# Reading a nanobody interface on an abasic site processing protein

The starting design is a 117-residue nanobody (VHH) that sits against loops of an abasic site processing protein from the Terrabacteria group. The target sequence may represent one domain of that protein.

Target: MCGRYNFTVEQSDELREIIEQLNAKIHGKEVKTGEIFPTNQVPLLIGENDQASPVLSIWGFPKFDKKGVIINARSETAFEKRTFRESIINRRCIIPSSGFYEWDSEKRKIMFRLDGTNALYMAGLYNYYQDELRFVILTTAANDSISDVHHRMPLVIPRNEIDTWILDDMVTSDILHRIPPQLIREVV

Starting design: QVQLVESGGGLVQAGDSLRLSCAASGRFTSNFDMGWFRQAPGKERERVASISGGGGSTDYADSVKGRFTISRDNAKRTLYLQMNTLKPEDTAVYYCAAADDGGPPYWGQGTQVTVSS

Backbone model:
Amino acid sequence: MCGRYNFTVEQSDELREIIEQLNAKIHGKEVKTGEIFPTNQVPLLIGENDQASPVLSIWGFPKFDKKGVIINARSETAFEKRTFRESIINRRCIIPSSGFYEWDSEKRKIMFRLDGTNALYMAGLYNYYQDELRFVILTTAANDSISDVHHRMPLVIPRNEIDTWILDDMVTSDILHRIPPQLIREVV
Amino acid sequence: QVQLVESGGGLVQAGDSLRLSCAASGRFTSNFDMGWFRQAPGKERERVASISGGGGSTDYADSVKGRFTISRDNAKRTLYLQMNTLKPEDTAVYYCAAADDGGPPYWGQGTQVTVSS
Repeated sequence: MCGRYNFTVEQSDELREIIEQLNAKIHGKEVKTGEIFPTNQVPLLIGENDQASPVLSIWGFPKFDKKGVIINARSETAFEKRTFRESIINRRCIIPSSGFYEWDSEKRKIMFRLDGTNALYMAGLYNYYQDELRFVILTTAANDSISDVHHRMPLVIPRNEIDTWILDDMVTSDILHRIPPQLIREVV
Repeated sequence: QVQLVESGGGLVQAGDSLRLSCAASGRFTSNFDMGWFRQAPGKERERVASISGGGGSTDYADSVKGRFTISRDNAKRTLYLQMNTLKPEDTAVYYCAAADDGGPPYWGQGTQVTVSS
């Protein structure tokens, strides 16, 4: 389960541009950077005017009884679950990040990222809860680069497929079921 | 589809007890989270109590703590609400809810509880 990620902009022109575009729109509202936890307020890329555009968002769908949040959706069942079905059809998003964390069996904290870049984009789903925009991270079966640590991983999307994932309904299912890229790791 | 049917409501006096039951059928599993909600005339529906499917964790609205007890029997696919020391302000239609992974709930039809002074 992906329950922690990093959003740090200083080492990435891509991520810096995202937060600059967002800050121009939100006029001083607080955006969480560094280590991101469920319920934090963070950047999200969604479809606006036929392009990916940053918005402010909150990680987690509220549960029916308001005791906690739902933070992930499984790619394998997103079209079937009442919680996610409308969002996978109409409200796909991308979570920009610097990488994500998992803990191994010895409780060591491991950061996963892509080789050759300081950005890692995760596919997600969003919905509205009253006047709040909220998201969940899509997960899929772990590939060989992480499977020794955890059996699930985020659905990582290559940078050049961000617009396609968000905007193109015709390829959603193909992208949803792809094996993500191989990751590199650092014990933190 | 999940179907929920409440029973056990009625007219009682202040100070009395009632026990509500909710029978679940259809594609219901013991992993569903469940809860009791109530709606008084002119009021919004409010949570009374909830119970998790897996861990047996319970939570109560402040207005009913110490008086109401939520429980479930997974073998019978039944949710219960024991309501003790009933007050006129407990008067409402009581609804059973069940949710897969905390998502959008299925609702029962409701059962009326009326507490007279």

Residues are numbered sequentially along each chain, with no antibody numbering scheme. All structures and effects described here come from computational predictions assessed at the interface, and none is measured.

The target's Phe64 lies against the binder's Asp33 in CDR1, Phe37 in the framework, and Ala97, Ala99 and Pro105 in CDR3. Target Asp65 meets the binder's Arg47 and Ser50, and target Lys67 meets its Asp59. CDR3 also reaches the target's Lys81, Arg82 and Thr83. Each variant is compared with the working design, the best one found up to that point.

## p.Pro104Leu

What happens when leucine replaces this CDR3 proline?

Result: The variant is predicted to bind better. Pro104 rests against target Arg82 and Thr83, with a backbone hydrogen bond to Arg82. Leu104 still leans on Arg82, but its backbone bonds to Thr83, while the binder's Pro105 takes up a backbone bond to Arg82. Removing the proline ring may let the loop settle where it can bond to both. Leu104 joins the working design.

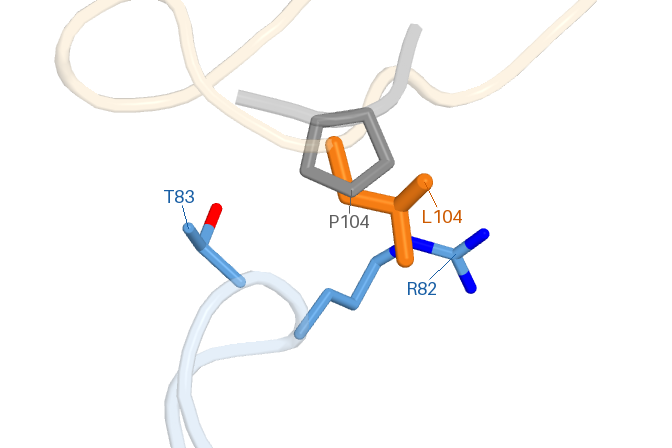
The p.Pro104Leu substitution beside target Arg82 and Thr83, with the old side chain gray, the new one orange and target residues blue. Each close-up shows one of several predicted models, with close polar atoms joined by dashes; the discussion ignores those that don't recur across predictions.

## p.Pro105His

How does histidine fare in place of the neighboring proline?

Result: This substitution is predicted to be severely damaging. Pro105 links two target loops, touching Phe64 with its ring and hydrogen bonding to Arg82 through its backbone. With histidine, no reliable binding arrangement emerges, so new contacts cannot be described. The compact, rigid proline probably helps shape CDR3, and it stays.

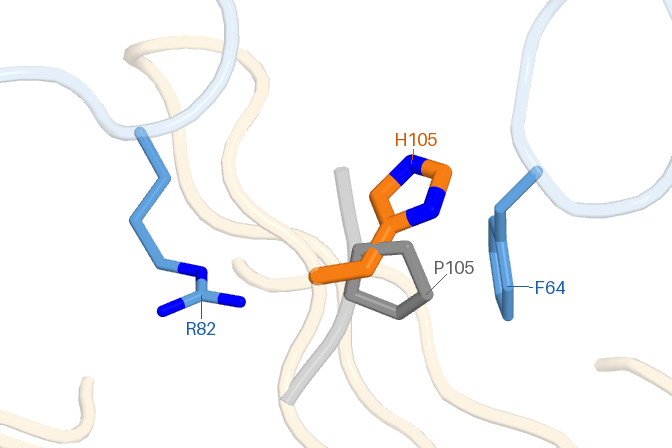
The p.Pro105His variant overlaid on the earlier design's pose, with target Phe64 and Arg82.

## p.Gly102Tyr

What does an aromatic side chain do at this CDR3 glycine?

Result: Predicted binding is far worse. Gly102 makes a backbone-to-backbone hydrogen bond with target Phe64. Tyr102 keeps it and adds contact with Lys63, Phe64 and Asp65, so the contacts alone do not explain the loss. The loop may need a backbone shape that comes easily only to glycine. Gly102 remains.

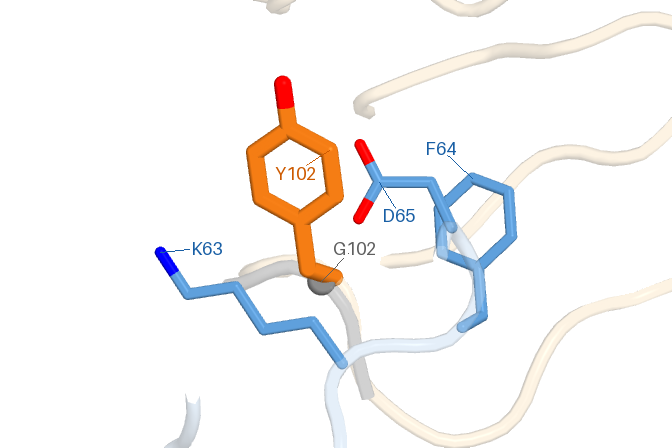
The p.Gly102Tyr substitution with target Lys63, Phe64 and Asp65.

## p.Gly35Phe

What follows from placing phenylalanine at the end of CDR1?

Result: The variant is predicted to bind much worse. Gly35 only grazes target Phe64, whereas Phe35 presses against both Phe64 and Asp65. Meanwhile, the binder's Asp33 loses Phe64, its Arg47 loses Asp65, and its Ser50 no longer hydrogen bonds to Asp65. The added ring seems to occupy space the target loop needs, so glycine is kept.

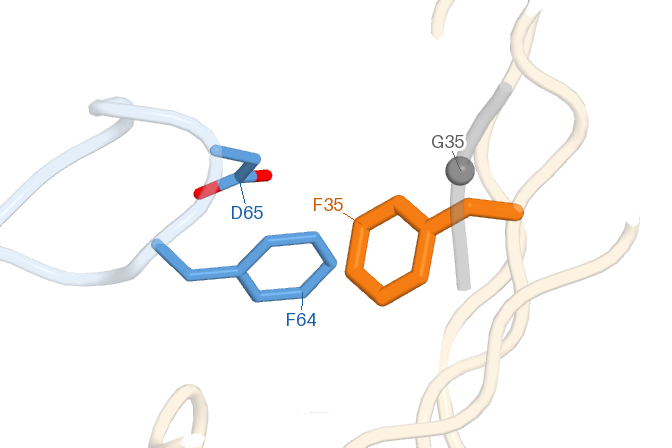
The p.Gly35Phe substitution with target Phe64 and Asp65.

## p.Gly102Asn

How does a smaller, polar residue behave at binder position 102?

Result: Asparagine is predicted to be highly damaging. The complex cannot be placed with confidence, leaving the fate of glycine's backbone bond to target Phe64 unknown. Two very different side chains now fare poorly here, which suggests that having none is what matters. The working design is unchanged.

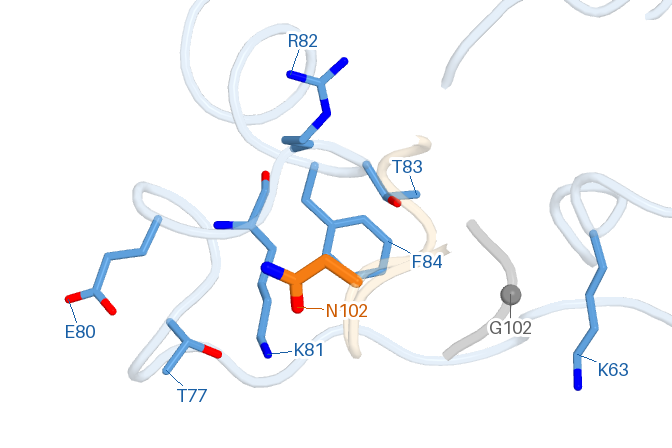
The p.Gly102Asn variant overlaid on the earlier design's pose, with target residues including Lys63, Lys81, Arg82 and Thr83.

## p.Asp100Glu

What is the effect of lengthening this acidic CDR3 side chain by one carbon?

Result: The substitution is predicted to be advantageous. Asp100 forms a salt bridge with target Lys81, and Glu100 preserves it while also lying against the lysine. Lysine offers a hydrocarbon stem as well as a charged tip, and the longer glutamate plausibly makes use of both. Glu100 is carried forward alongside Leu104.

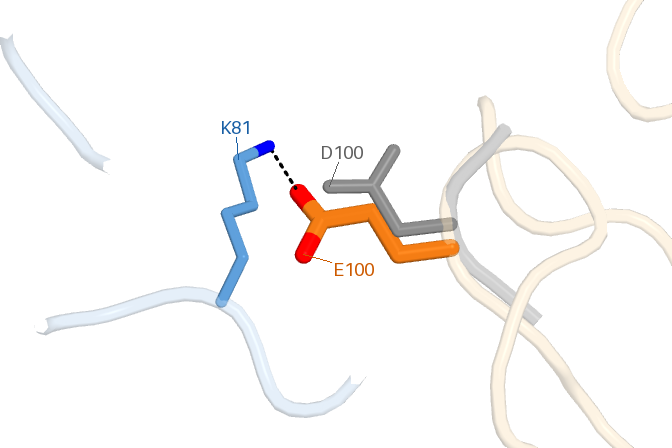
The p.Asp100Glu substitution with target Lys81.

## p.Asp101Trp

What if the adjacent CDR3 aspartate becomes tryptophan?

Result: The variant is predicted to bind worse. Asp101 has only glancing contact with target Lys63, Ile70 and Lys81. Trp101 brushes Lys63 and Ile70 and no longer reaches Lys81. The large ring finds no surface to settle on and may simply burden the loop. Aspartate stays.

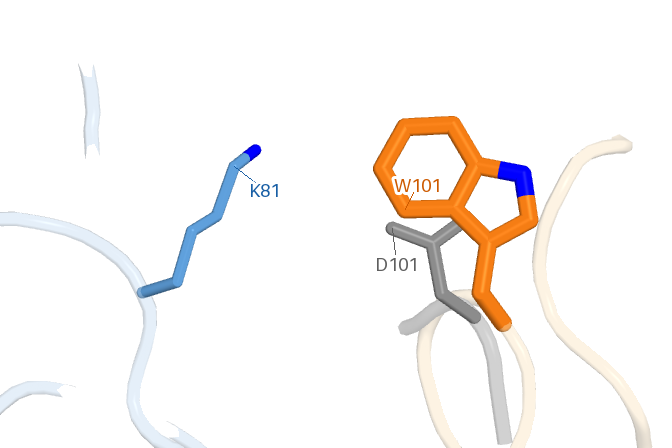
The p.Asp101Trp substitution with target Lys81.

## p.Ser50Gly

What comes of removing this small CDR2 side chain?

Result: The change is predicted to be very damaging. Ser50 touches target Asp65 and hydrogen bonds to it, while Gly50 makes no lasting target contact. The binder's Arg47 also loses Asp65, and its Asp59 loses Lys67. Although Arg47 escapes the like charge of Lys67, this edge of the interface loosens, suggesting that the serine hydroxyl anchors it. Ser50 is retained.

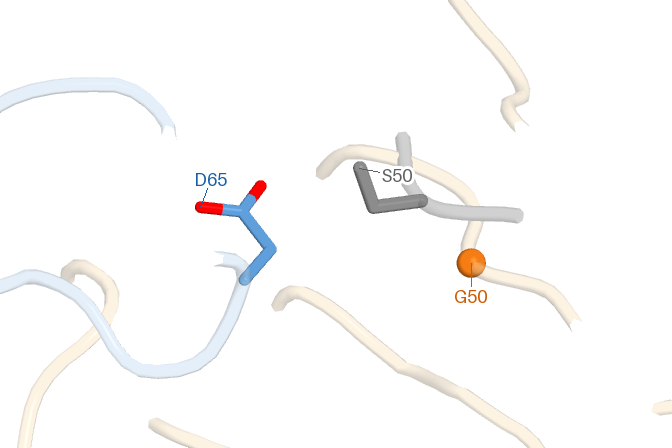
The p.Ser50Gly substitution with target Asp65.

## p.Gly103Ser

How does serine perform at the second of the paired CDR3 glycines?

Result: It is predicted to bind far worse. Gly103 skims target Phe64, Ile70 and Thr83. Ser103 hydrogen bonds to the backbone of target Pro62 and rests on Thr83, which the binder's Leu104 now also lies against. These gains leave the loss unexplained, although even a small side chain could strain a tight turn. Glycine stays.

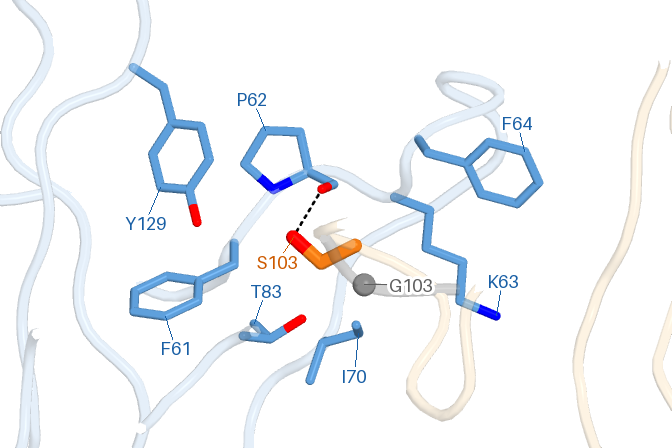
The p.Gly103Ser substitution among target residues including Pro62, Phe64, Ile70 and Thr83.

## p.Gly103Pro

What happens when proline stiffens the same position?

Result: The substitution is predicted to be strongly damaging. In place of glycine's faint contacts, Pro103 meets target Thr83 and Tyr129. The binder's Asp101 gains contact with Lys81 and a backbone bond to Thr83, while Leu104 switches its backbone bond from Thr83 to Arg82. Proline appears to force a less favorable loop arrangement, and it is not adopted.

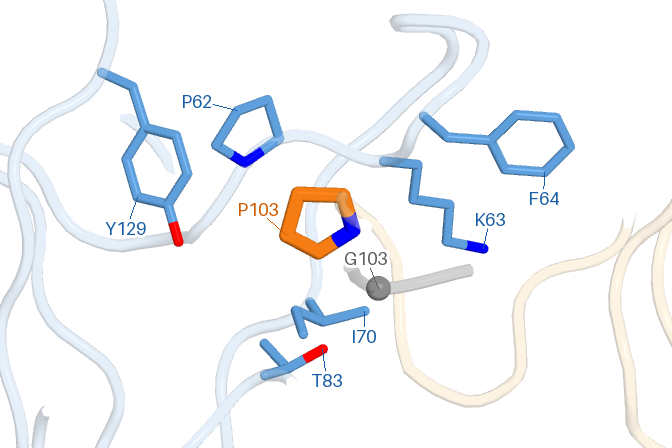
The p.Gly103Pro substitution among target residues including Ile70, Thr83 and Tyr129.

## p.Asp101Gly

What does binder position 101 do with no side chain?

Result: Glycine is predicted to be tolerated, with essentially no change. Like tryptophan, it keeps aspartate's faint contacts with target Lys63 and Ile70 and drops the one with Lys81. The negative charge therefore seems dispensable, and tryptophan's penalty more likely reflects its bulk. With nothing gained, the working design keeps Asp101.

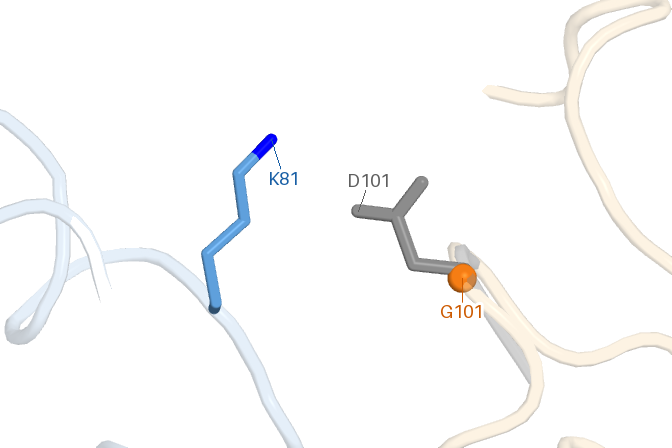
The p.Asp101Gly substitution with target Lys81.

## p.Gly103Leu

How does a branched hydrophobic side chain fare at binder position 103?

Result: The variant is predicted to bind much worse. Leu103 reaches well beyond glycine, nestling against target Phe61, Ile70, Thr83 and Phe84, while Leu104 again trades its backbone bond to Thr83 for one to Arg82. That trade cannot be the whole explanation, since serine fares poorly without it. Serine, proline and leucine together point to a need for glycine's backbone freedom, and Gly103 remains.

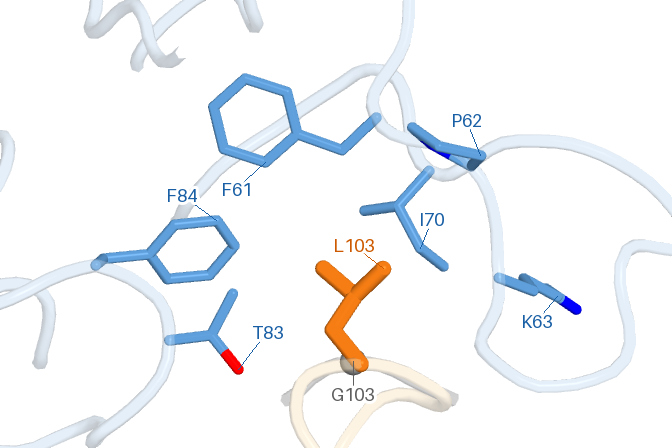
The p.Gly103Leu substitution among target residues including Phe61, Ile70, Thr83 and Phe84.

## p.Tyr106Gln

What follows when glutamine replaces the tyrosine at the end of CDR3?

Result: A large loss of binding is predicted. Tyr106 lies against target Arg82. Gln106 keeps that contact and adds a hydrogen bond, and the binder's Arg47 is no longer close to the like-charged Lys67. Neither change explains the decline. An aromatic face may suit arginine's flat, charged group better than a flexible amide does. Tyrosine is kept.

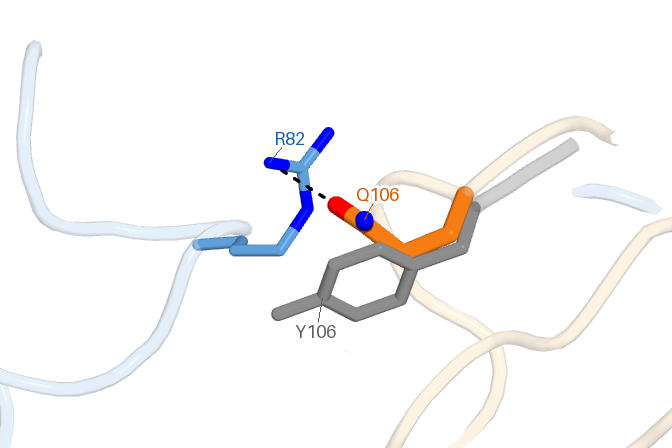
The p.Tyr106Gln substitution with target Arg82.

## p.Gly102Tyr with Glu100 present

How does tyrosine at position 102 behave now that the working design carries Glu100?

Result: It is again predicted to bind far worse. Tyr102 preserves glycine's backbone bond to target Phe64 and adds contact with Lys63, Phe64 and Asp65. The binder's Arg47 gains a hydrogen bond to the Asp65 backbone, while Glu100 stops lying against Lys81. Because the penalty appears with either acid at position 100, it probably arises from replacing glycine itself. Gly102 stays.

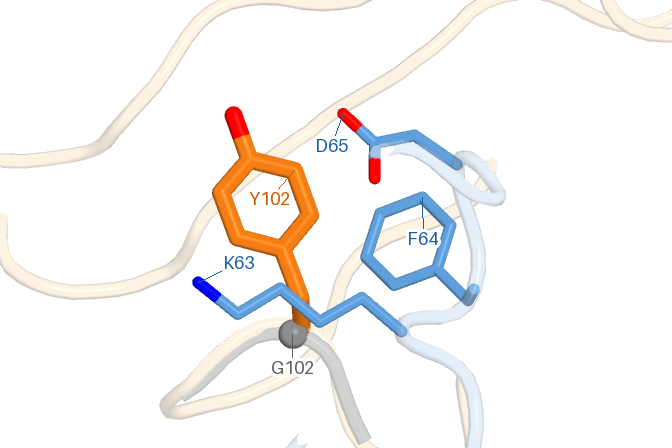
The p.Gly102Tyr substitution in the Glu100 background, with target Lys63, Phe64 and Asp65.

## p.Leu104Trp

What happens when the CDR3 leucine grows into tryptophan?

Result: The substitution is predicted to be severely damaging. Leu104 rests on target Arg82 and bonds through its backbone to Thr83, whereas the tryptophan variant yields no dependable placement on the target. A site that accepts proline and prefers leucine may lack room for a double ring. Leucine is retained.

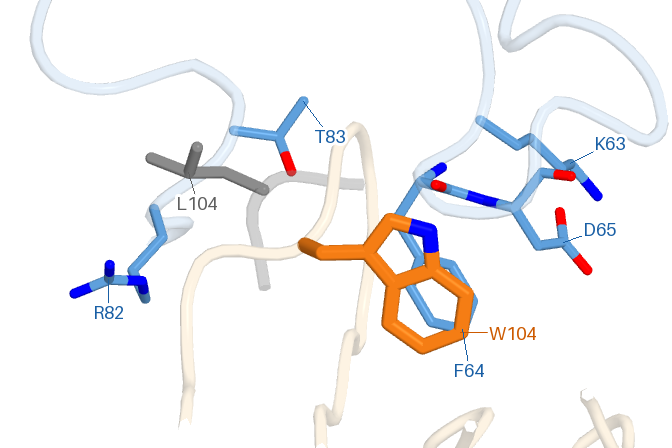
The p.Leu104Trp variant overlaid on the earlier design's pose, with target residues including Phe64, Arg82 and Thr83.

## The final design

The best design combines p.Pro104Leu and p.Asp100Glu. It is predicted to bind far better than the starting design, and its interface is modelled with confidence.

Final design: QVQLVESGGGLVQAGDSLRLSCAASGRFTSNFDMGWFRQAPGKERERVASISGGGGSTDYADSVKGRFTISRDNAKRTLYLQMNTLKPEDTAVYYCAAAEDGGLPYWGQGTQVTVSS

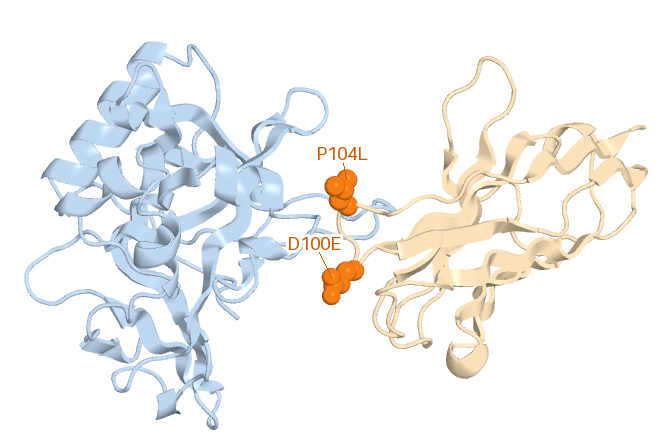
The whole final complex, with the target pale blue, the binder pale orange, and the side chains changed by p.Asp100Glu and p.Pro104Leu as orange spheres.

## What this target wants from a binder

Around target Phe64, the predictions favor a cradle formed by the binder's Asp33, Phe37, Ala97, Ala99 and Pro105, with Gly35 leaving room and Gly102 supplying a backbone hydrogen bond. Target Asp65 is best served by keeping the hydroxyl of Ser50, with Arg47 alongside. Target Lys67 forms a salt bridge with Asp59, though that binder position is not varied here.

On the other target loop, Lys81 favors the longer acid, glutamate, at binder position 100. Arg82 and Thr83 favor a medium-sized aliphatic residue at 104, proline at 105 and the aromatic tyrosine at 106. Position 101 appears to contribute little and accepts aspartate or glycine.

The predictions argue against replacing Gly102 or Gly103, putting bulky rings at 35, 101 or 104, and giving up Ser50, Pro105 or Tyr106. Extra contacts alone are a poor guide on this target, where the favored substitutions refine existing interactions and leave the CDR3 glycines in place.